# Shaping a minibinder against a putative plant gamma-glutamylcyclotransferase

The target, a putative gamma-glutamylcyclotransferase from flowering plants: MGSSFTPTPPAPPISNVFVYGSLLADDVVRLLLGRVPPSSPAVLPHYQRFSIKACVYPAIVPAQAKKVNGKVLFGITPPELYILDEFEDVEYERTTADVLLEDGSETLQADIYVWANKTDPNLLGEWDFEEWKLLHMEDFLKMTKAFMEEMELPDSKTGVET

The starting design, an 80-residue minibinder: QEEDEDELTDEEIEELEEKIEKKFEKKAIELLDNGEDPETVEIKLNFIYKFVRRMLRRYKERRRDPEAILEFVDKLLSLF

Predicted starting complex, target first:
């Protein structure tokens, strides 16, 4: 028999999101969300980041005793999370994991985007953010901007104003 | 055809995908003719295809006009 509690007010529907790839770039986040959320460097244990054959963006999968360096975006709202889900599409699955803030203060729960096909043979090699920024970020921003503009067009819904 | 048939048949989707494939093939030839190496061309086209695939999914789910998706593909391909 479980104990009962007095009702508490609903918590705000916000999320922490751990990012490790293109979303490390503030310019990408600003383009997607219209703002750059507060963030902090963090480590995701028991995952490994890979480059993907013939792709410029990385993926992570579970890997015992490995870790991924990245950052946590704080205070992600449900509309913002929807945008991130649409941007990551079906190649990734969103799940919850504990991440360790690099300042050593605490662990916290964050949503992470994990590669959907855990045994994908195209996951090989190391992915490097500074190399990605140098070689690929400009084109990535152009594509992302075009995608976001298309997402803003009226779809099956009627009566879109403005 | 009274039912306001916005849904595409499997055949119409297949035809749309073939048109998209031809646009990618034409762009690949253009980039190679301009002197880009095949690996770079593959990476660029995979970049574009990620966004096209995502928009195709929305098209199927949200009854987008097939011509609108072809225009979106042309817009992305024109960036290179």
């Amino acid at each position: 028999m479980g104990s009962s509690f007095t009702p508490t007010p609903p918590a705000p529907p916000i999320s922490n999101v751990f990012v490790y790839g293109s979303l490390l770039a503030d310019d990408v986040v600003r383009l997607l969300l219209g703002r750059v959320p507060p963030s902090s460097p963090a480590v995701l244990p028991h995952y490994q980041r890979f480059s993907i054959k013939a792709c410029v963006y990385p993926a992570i999968v579970p890997a015992q005793a490995k870790k991924v360096n990245g950052k946590v975006l704080f205070g992600i709202t449900p509309p913002e999370l929807y945008i991130l889900d649409e941007f990551e599409d079906v190649e990734y699955e969103r799940t919850t994991a504990d991440v360790l803030l690099e300042d050593g203060s605490e662990t916290l729960q964050a949503d992470i985007y994990v590669w959907a096909n855990k045994t994908d043979p195209n996951l090989l090699g190391e992915w490097d953010f500074e190399e990605w920024k140098l070689l690929h970020m400009e084109d990535f921003l152009k594509m992302t901007k075009a995608f976001m503009e298309e997402m803003e067009l009226p779809d099956s819904k009627t009566g879109v104003e403005t | 055809q009274e039912e306001d048939e916005d849904e595409l048949t499997d055949e119409e989707i297949e035809e749309l995908e073939e048109k998209i494939e031809k646009k990618f093939e034409k762009k690949a030839i253009e980039l190679l003719d301009n002197g880009e190496d095949p690996e770079t061309v593959e990476i660029k086209l995979n970049f574009i295809y990620k966004f096209v695939r995502r928009m195709l999914r929305r098209y199927k789910e949200r009854r987008r006009d097939p011509e609108a998706i072809l225009e979106f593909v042309d817009k992305l391909l024109s960036l290179f």

The target's site combines a nonpolar patch (Phe87, Phe140, Met143, Phe147) with acidic borders (Glu86, Asp89, Glu91, Asp139, Glu149, Glu150) and a loop running from Ala54 to Tyr57. The binder meets it with helices 2 and 3.

All structures here are predictions, and every effect on binding is computed from them, not measured. Each round makes substitutions in the binder's parent sequence, the best design so far.

## The polar edges and beyond

Q: Binder Glu42 rests on target Ala54. Binder Arg54 forms salt bridges with target Glu86 and Asp89, hydrogen-bonds to the Glu86 and Phe87 backbone, and lies against Phe87 and Phe147. What do E42Q and R54E do together?

A: Predicted affinity holds steady. Gln42 only grazes Ala54, while Glu54 keeps touching Phe147 but sits near the like charges of Asp89 and Glu91. The arginine's polar bonds may matter less than they appear to.

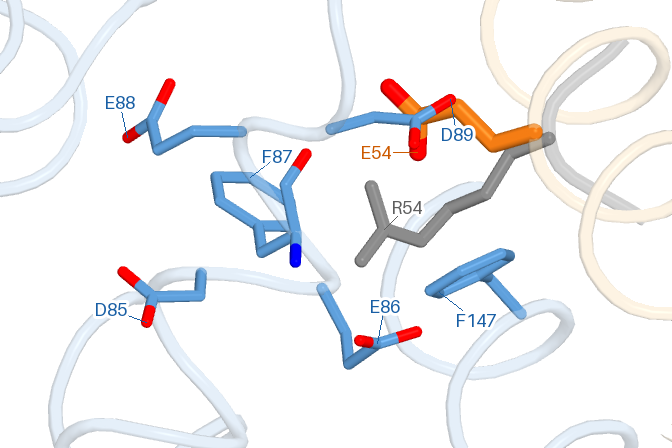
R54E among target residues Glu86, Phe87, Asp89 and Phe147, with the old side chain gray, the new one orange and the target's residues blue. Throughout, dashed lines are the polar contacts of just the one model drawn; a bond that most other predictions lack is treated as absent in the text.

Q: Binder Glu7, in a loop, has no lasting contact with the target. Does E7Y matter?

A: The calculation is indifferent. Tyr7 also stays clear of the target, which probably explains why.

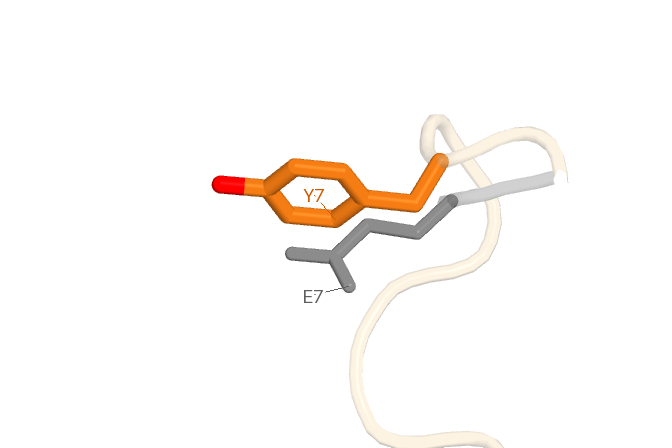
E7Y, with no target residue near enough to draw.

Q: Lys75, on binder helix 3, forms a salt bridge with target Glu149. What follows from K75E?

A: This is a poorer predicted binder. Glu75 faces Glu149, likely turning attraction into repulsion, and binder Arg54 also loses some of its hold on target Glu86.

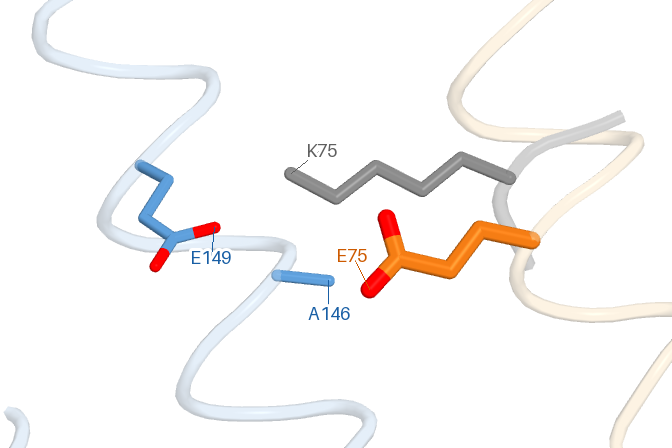
K75E beside target Ala146 and Glu149.

## Around the nonpolar patch

Q: Binder Phe51 nestles among target Phe87, Met143, Thr144 and Phe147, while binder Arg53 brushes Asp89 and Glu91. How do F51Y and R53K fare?

A: The pair leaves predicted affinity about the same. Tyr51 gives up Phe87 but hydrogen-bonds to Thr144, perhaps an even trade. Lys53 makes no stable contact.

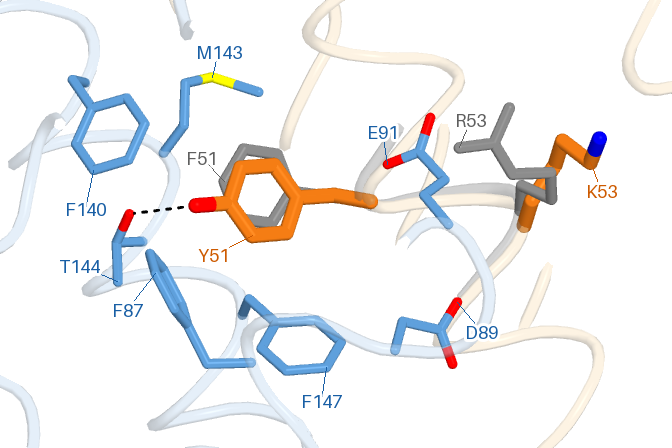
F51Y and R53K with target Phe87, Asp89, Glu91, Met143, Thr144 and Phe147.

Q: Binder Ala68 has no regular partner on the target. What about A68S?

A: It is neither favored nor disfavored by the calculation. Ser68 just reaches target Glu150, apparently too lightly to count.

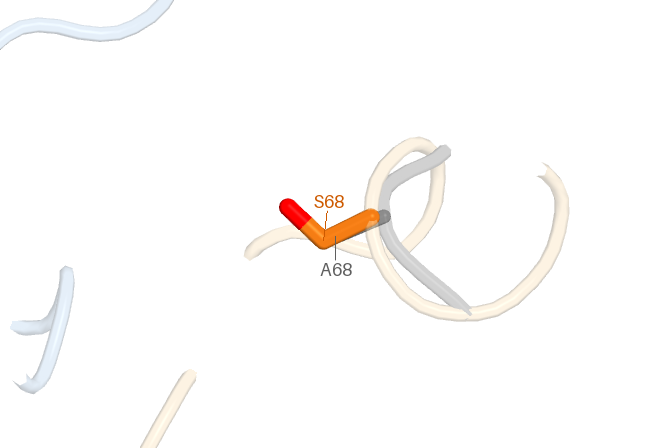
A68S, with no target residue within drawing range.

Q: Binder Phe47 leans on target Val56 and Phe140. What happens when F47Y is combined with R53E, at the arginine skimming target Asp89 and Glu91?

A: Predicted binding hardly moves. Tyr47 adds contact with Tyr57 and Met143, and Glu53 has no steady partner. Either the broader contact is worth little or the two substitutions offset each other.

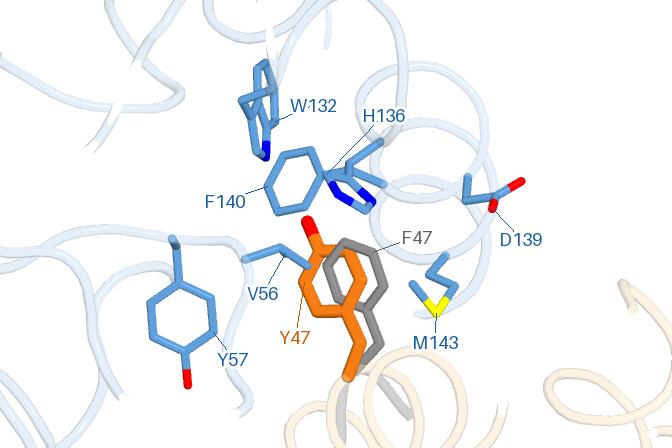
F47Y near target Val56, Tyr57, Phe140 and Met143.

Q: Binder Phe51 sits in the middle of the target's nonpolar patch. What does F51K do?

A: The result is a comparable predicted binder. Lys51 loses the ring's packing and hydrogen-bonds to the backbone of target Phe87. The contacts do not explain why so drastic a swap is tolerated.

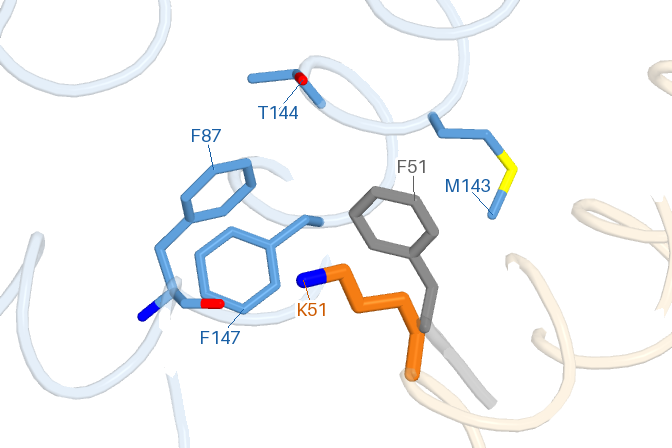
F51K with target Phe87, Met143, Thr144 and Phe147.

Q: Binder Phe72 lies across target Phe147 and Glu150. How is F72R received?

A: The calculation shows no clear preference. Arg72 leaves Phe147, touches Leu153 and forms a salt bridge with Glu150, which may make up for the lost aromatic contact.

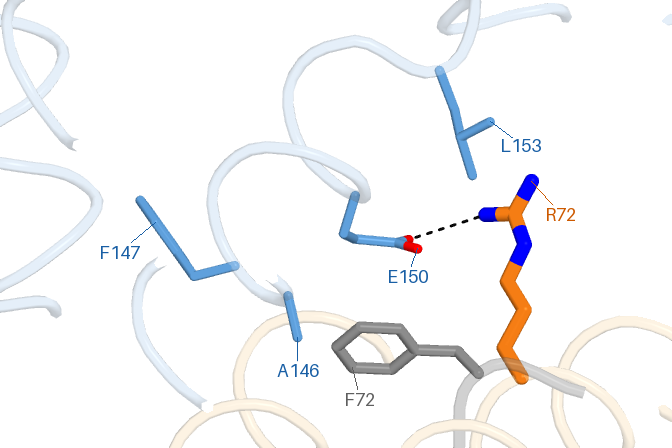
F72R near target Ala146, Phe147, Glu150 and Leu153.

## The binder's C-terminus

Q: The binder's terminal residue, Phe80, covers target Asp139 and Met143. What comes of F80I?

A: Predicted affinity is essentially unchanged. Ile80 makes only glancing contact with Met143, suggesting that the ring contributes little.

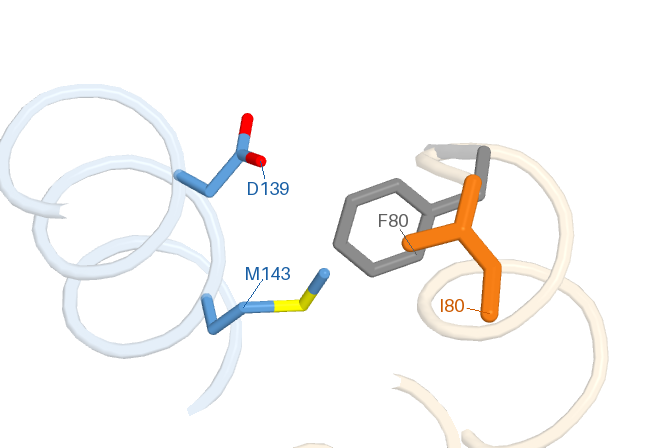
F80I beside target Asp139 and Met143.

Q: And F80R, replacing the same ring over target Asp139 and Met143?

A: It is disfavored by the calculation, even though Arg80 forms a salt bridge with Asp139 and still touches Met143. The contacts alone do not account for this, though a charge may be costly beside the nonpolar methionine.

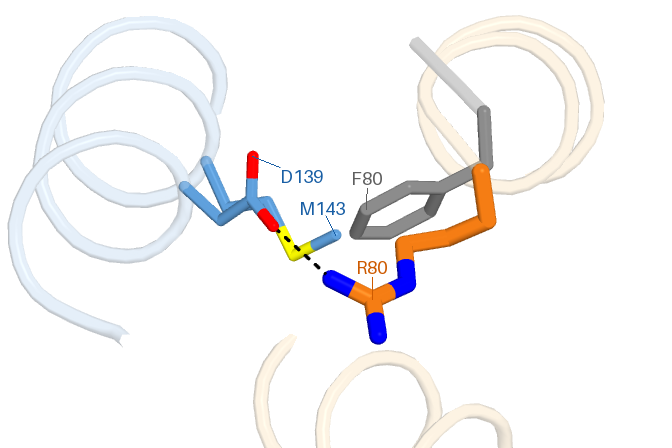
F80R beside target Asp139 and Met143.

Q: Binder Leu79 sits against target Lys142 and Met143. What does L79F bring?

A: Predicted affinity is higher, and L79F enters the parent sequence. Phe79 keeps both partners and reaches target Ala146, which binder Lys75 now touches too. The larger ring probably covers this stretch of target helix more fully.

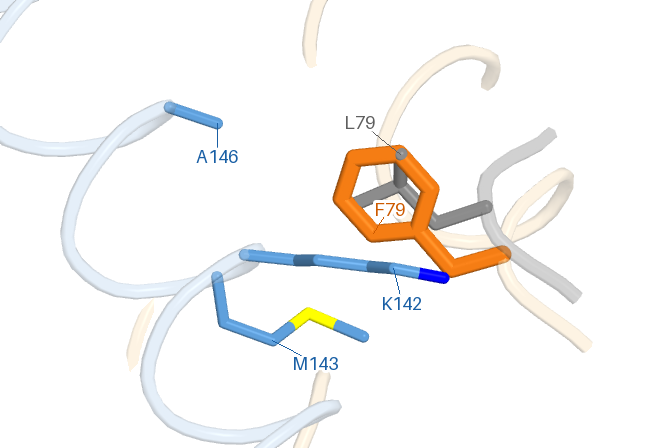
L79F against target Lys142, Met143 and Ala146.

## Along helix 2 and its neighbors

Q: Binder Glu61 makes no consistent contact with the target. What is the effect of E61R?

A: The variant is on a par with the parent sequence in predicted binding. Arg61 pairs with target Glu86, but binder Arg58 is already positioned to serve that carboxylate, so another partner may add little.

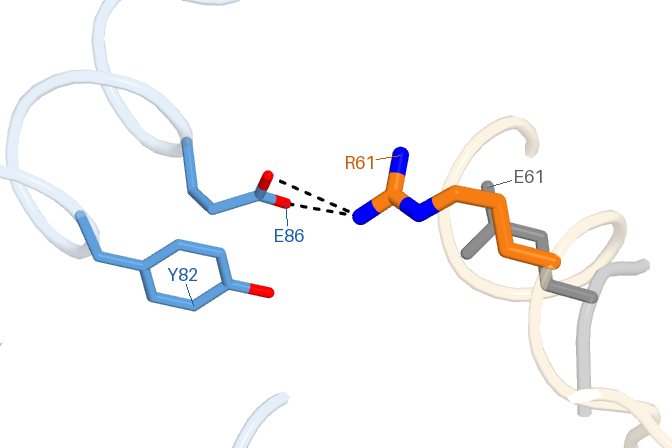
E61R near target Tyr82 and Glu86.

Q: Binder Arg62 grazes target Asp155. Does R62T register?

A: Predicted affinity stays level. Thr62 has no steady contact, and so faint a touch was presumably worth little.

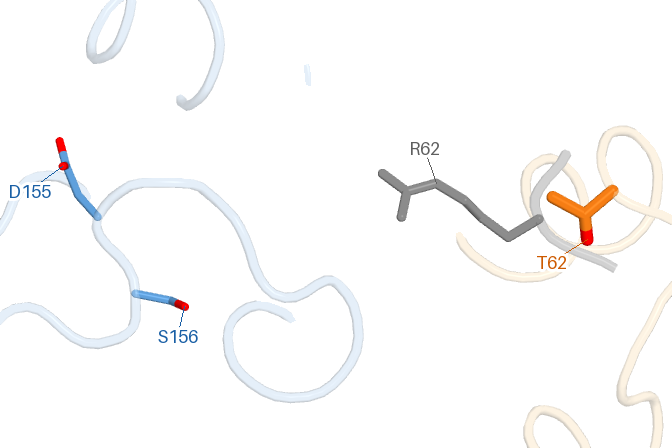
R62T near target Asp155 and Ser156.

Q: In the current parent sequence, binder Arg54 hydrogen-bonds to the backbone of target Phe87 and lies against Phe87, Asp89 and Phe147. Binder Leu76 touches target Met143. What do R54I and L76V do?

A: They make a better predicted binder, and both are carried forward. Ile54 keeps the packing without the hydrogen bond, Val76 still meets Met143, and binder Arg58 gains a hydrogen bond to target Tyr82. A branched nonpolar side chain may suit the two phenylalanines, consistent with the earlier tolerance for losing Arg54. Neither substitution is tested alone, however, so the credit cannot be divided.

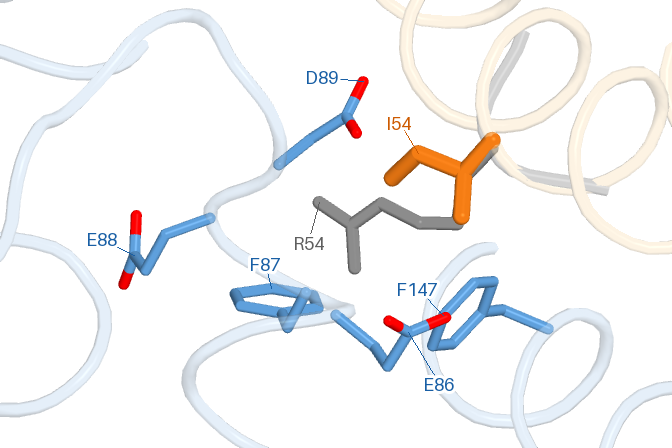
R54I with target Glu86, Phe87, Asp89 and Phe147.

Q: Binder Phe47 now contacts target Val56, Asp139, Phe140 and Met143. How does F47L compare?

A: It is favored by the calculation and joins the parent sequence. Leu47 releases Val56 and keeps the rest. Nearby, binder Phe51 gains contact with target Thr144, and binder Lys50 settles against Phe87 while losing its salt bridge to Glu91. The smaller side chain may let helix 2 seat more closely than either phenylalanine or tyrosine allows.

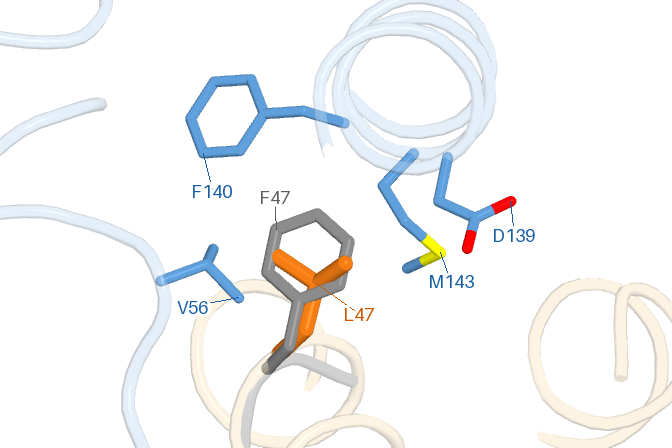
F47L among target Val56, Asp139, Phe140 and Met143.

Q: Binder Phe80 now rests only on target Asp139. What does F80W change?

A: Predicted affinity is much as before. Trp80 hydrogen-bonds to Asp139 and reaches Met143, and binder Arg64 picks up target Pro154 and Asp155. As with isoleucine, the size of an uncharged residue here seems to matter little.

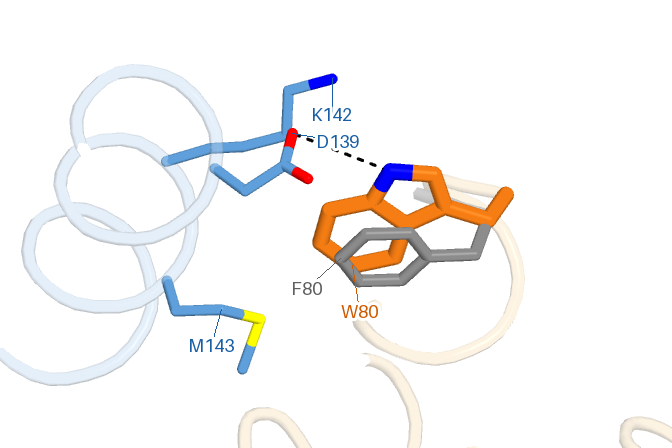
F80W near target Asp139, Lys142 and Met143.

Q: Binder Arg62 still brushes target Asp155. How does R62T fare in this parent sequence?

A: Again the calculation sees no real difference. Thr62 finds no partner, reinforcing the impression that this position is peripheral.

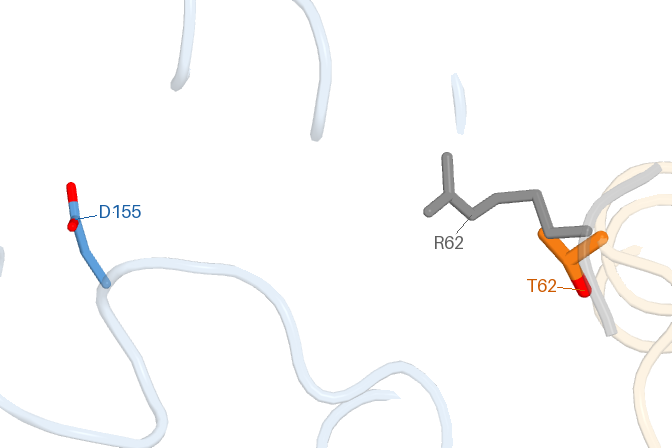
R62T beside target Asp155.

## The whole interface

The best design carries F47L, R54I, L76V and L79F. It is a far better predicted binder than the starting design, and its interface is modelled with confidence.

Its sequence: QEEDEDELTDEEIEELEEKIEKKFEKKAIELLDNGEDPETVEIKLNLIYKFVRIMLRRYKERRRDPEAILEFVDKVLSFF

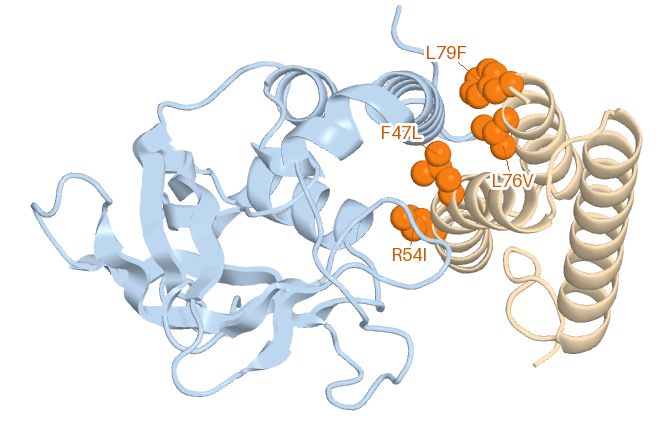
The final complex, with the target pale blue, the binder pale orange and the side chains that differ from the start as orange spheres.

The predictions favor well-fitted nonpolar side chains over the target's Phe87, Phe140, Met143 and Phe147. On the binder, that means leucine at 47 and phenylalanine at 79, with isoleucine at 54 and valine at 76 supported as a pair. Binder Ile48, Phe51, Met55 and Phe72 complete this surface, although positions 51 and 72 tolerate the polar replacements tried.

Around that core, the modelled binder answers acid with base: its Arg53 and Arg57 meet target Asp89, Arg58 meets Glu86, and Lys75 meets Glu149. Binder Asn46 and Lys50 hydrogen-bond to the target backbone at Ala54 and Phe87.

The predictions argue against an acidic residue at binder position 75 and against arginine at 80, where uncharged side chains are accepted. New salt bridges at 61, 72 and 80 bring no predicted gain, so the calculations favor refining the nonpolar fit over adding charge pairs.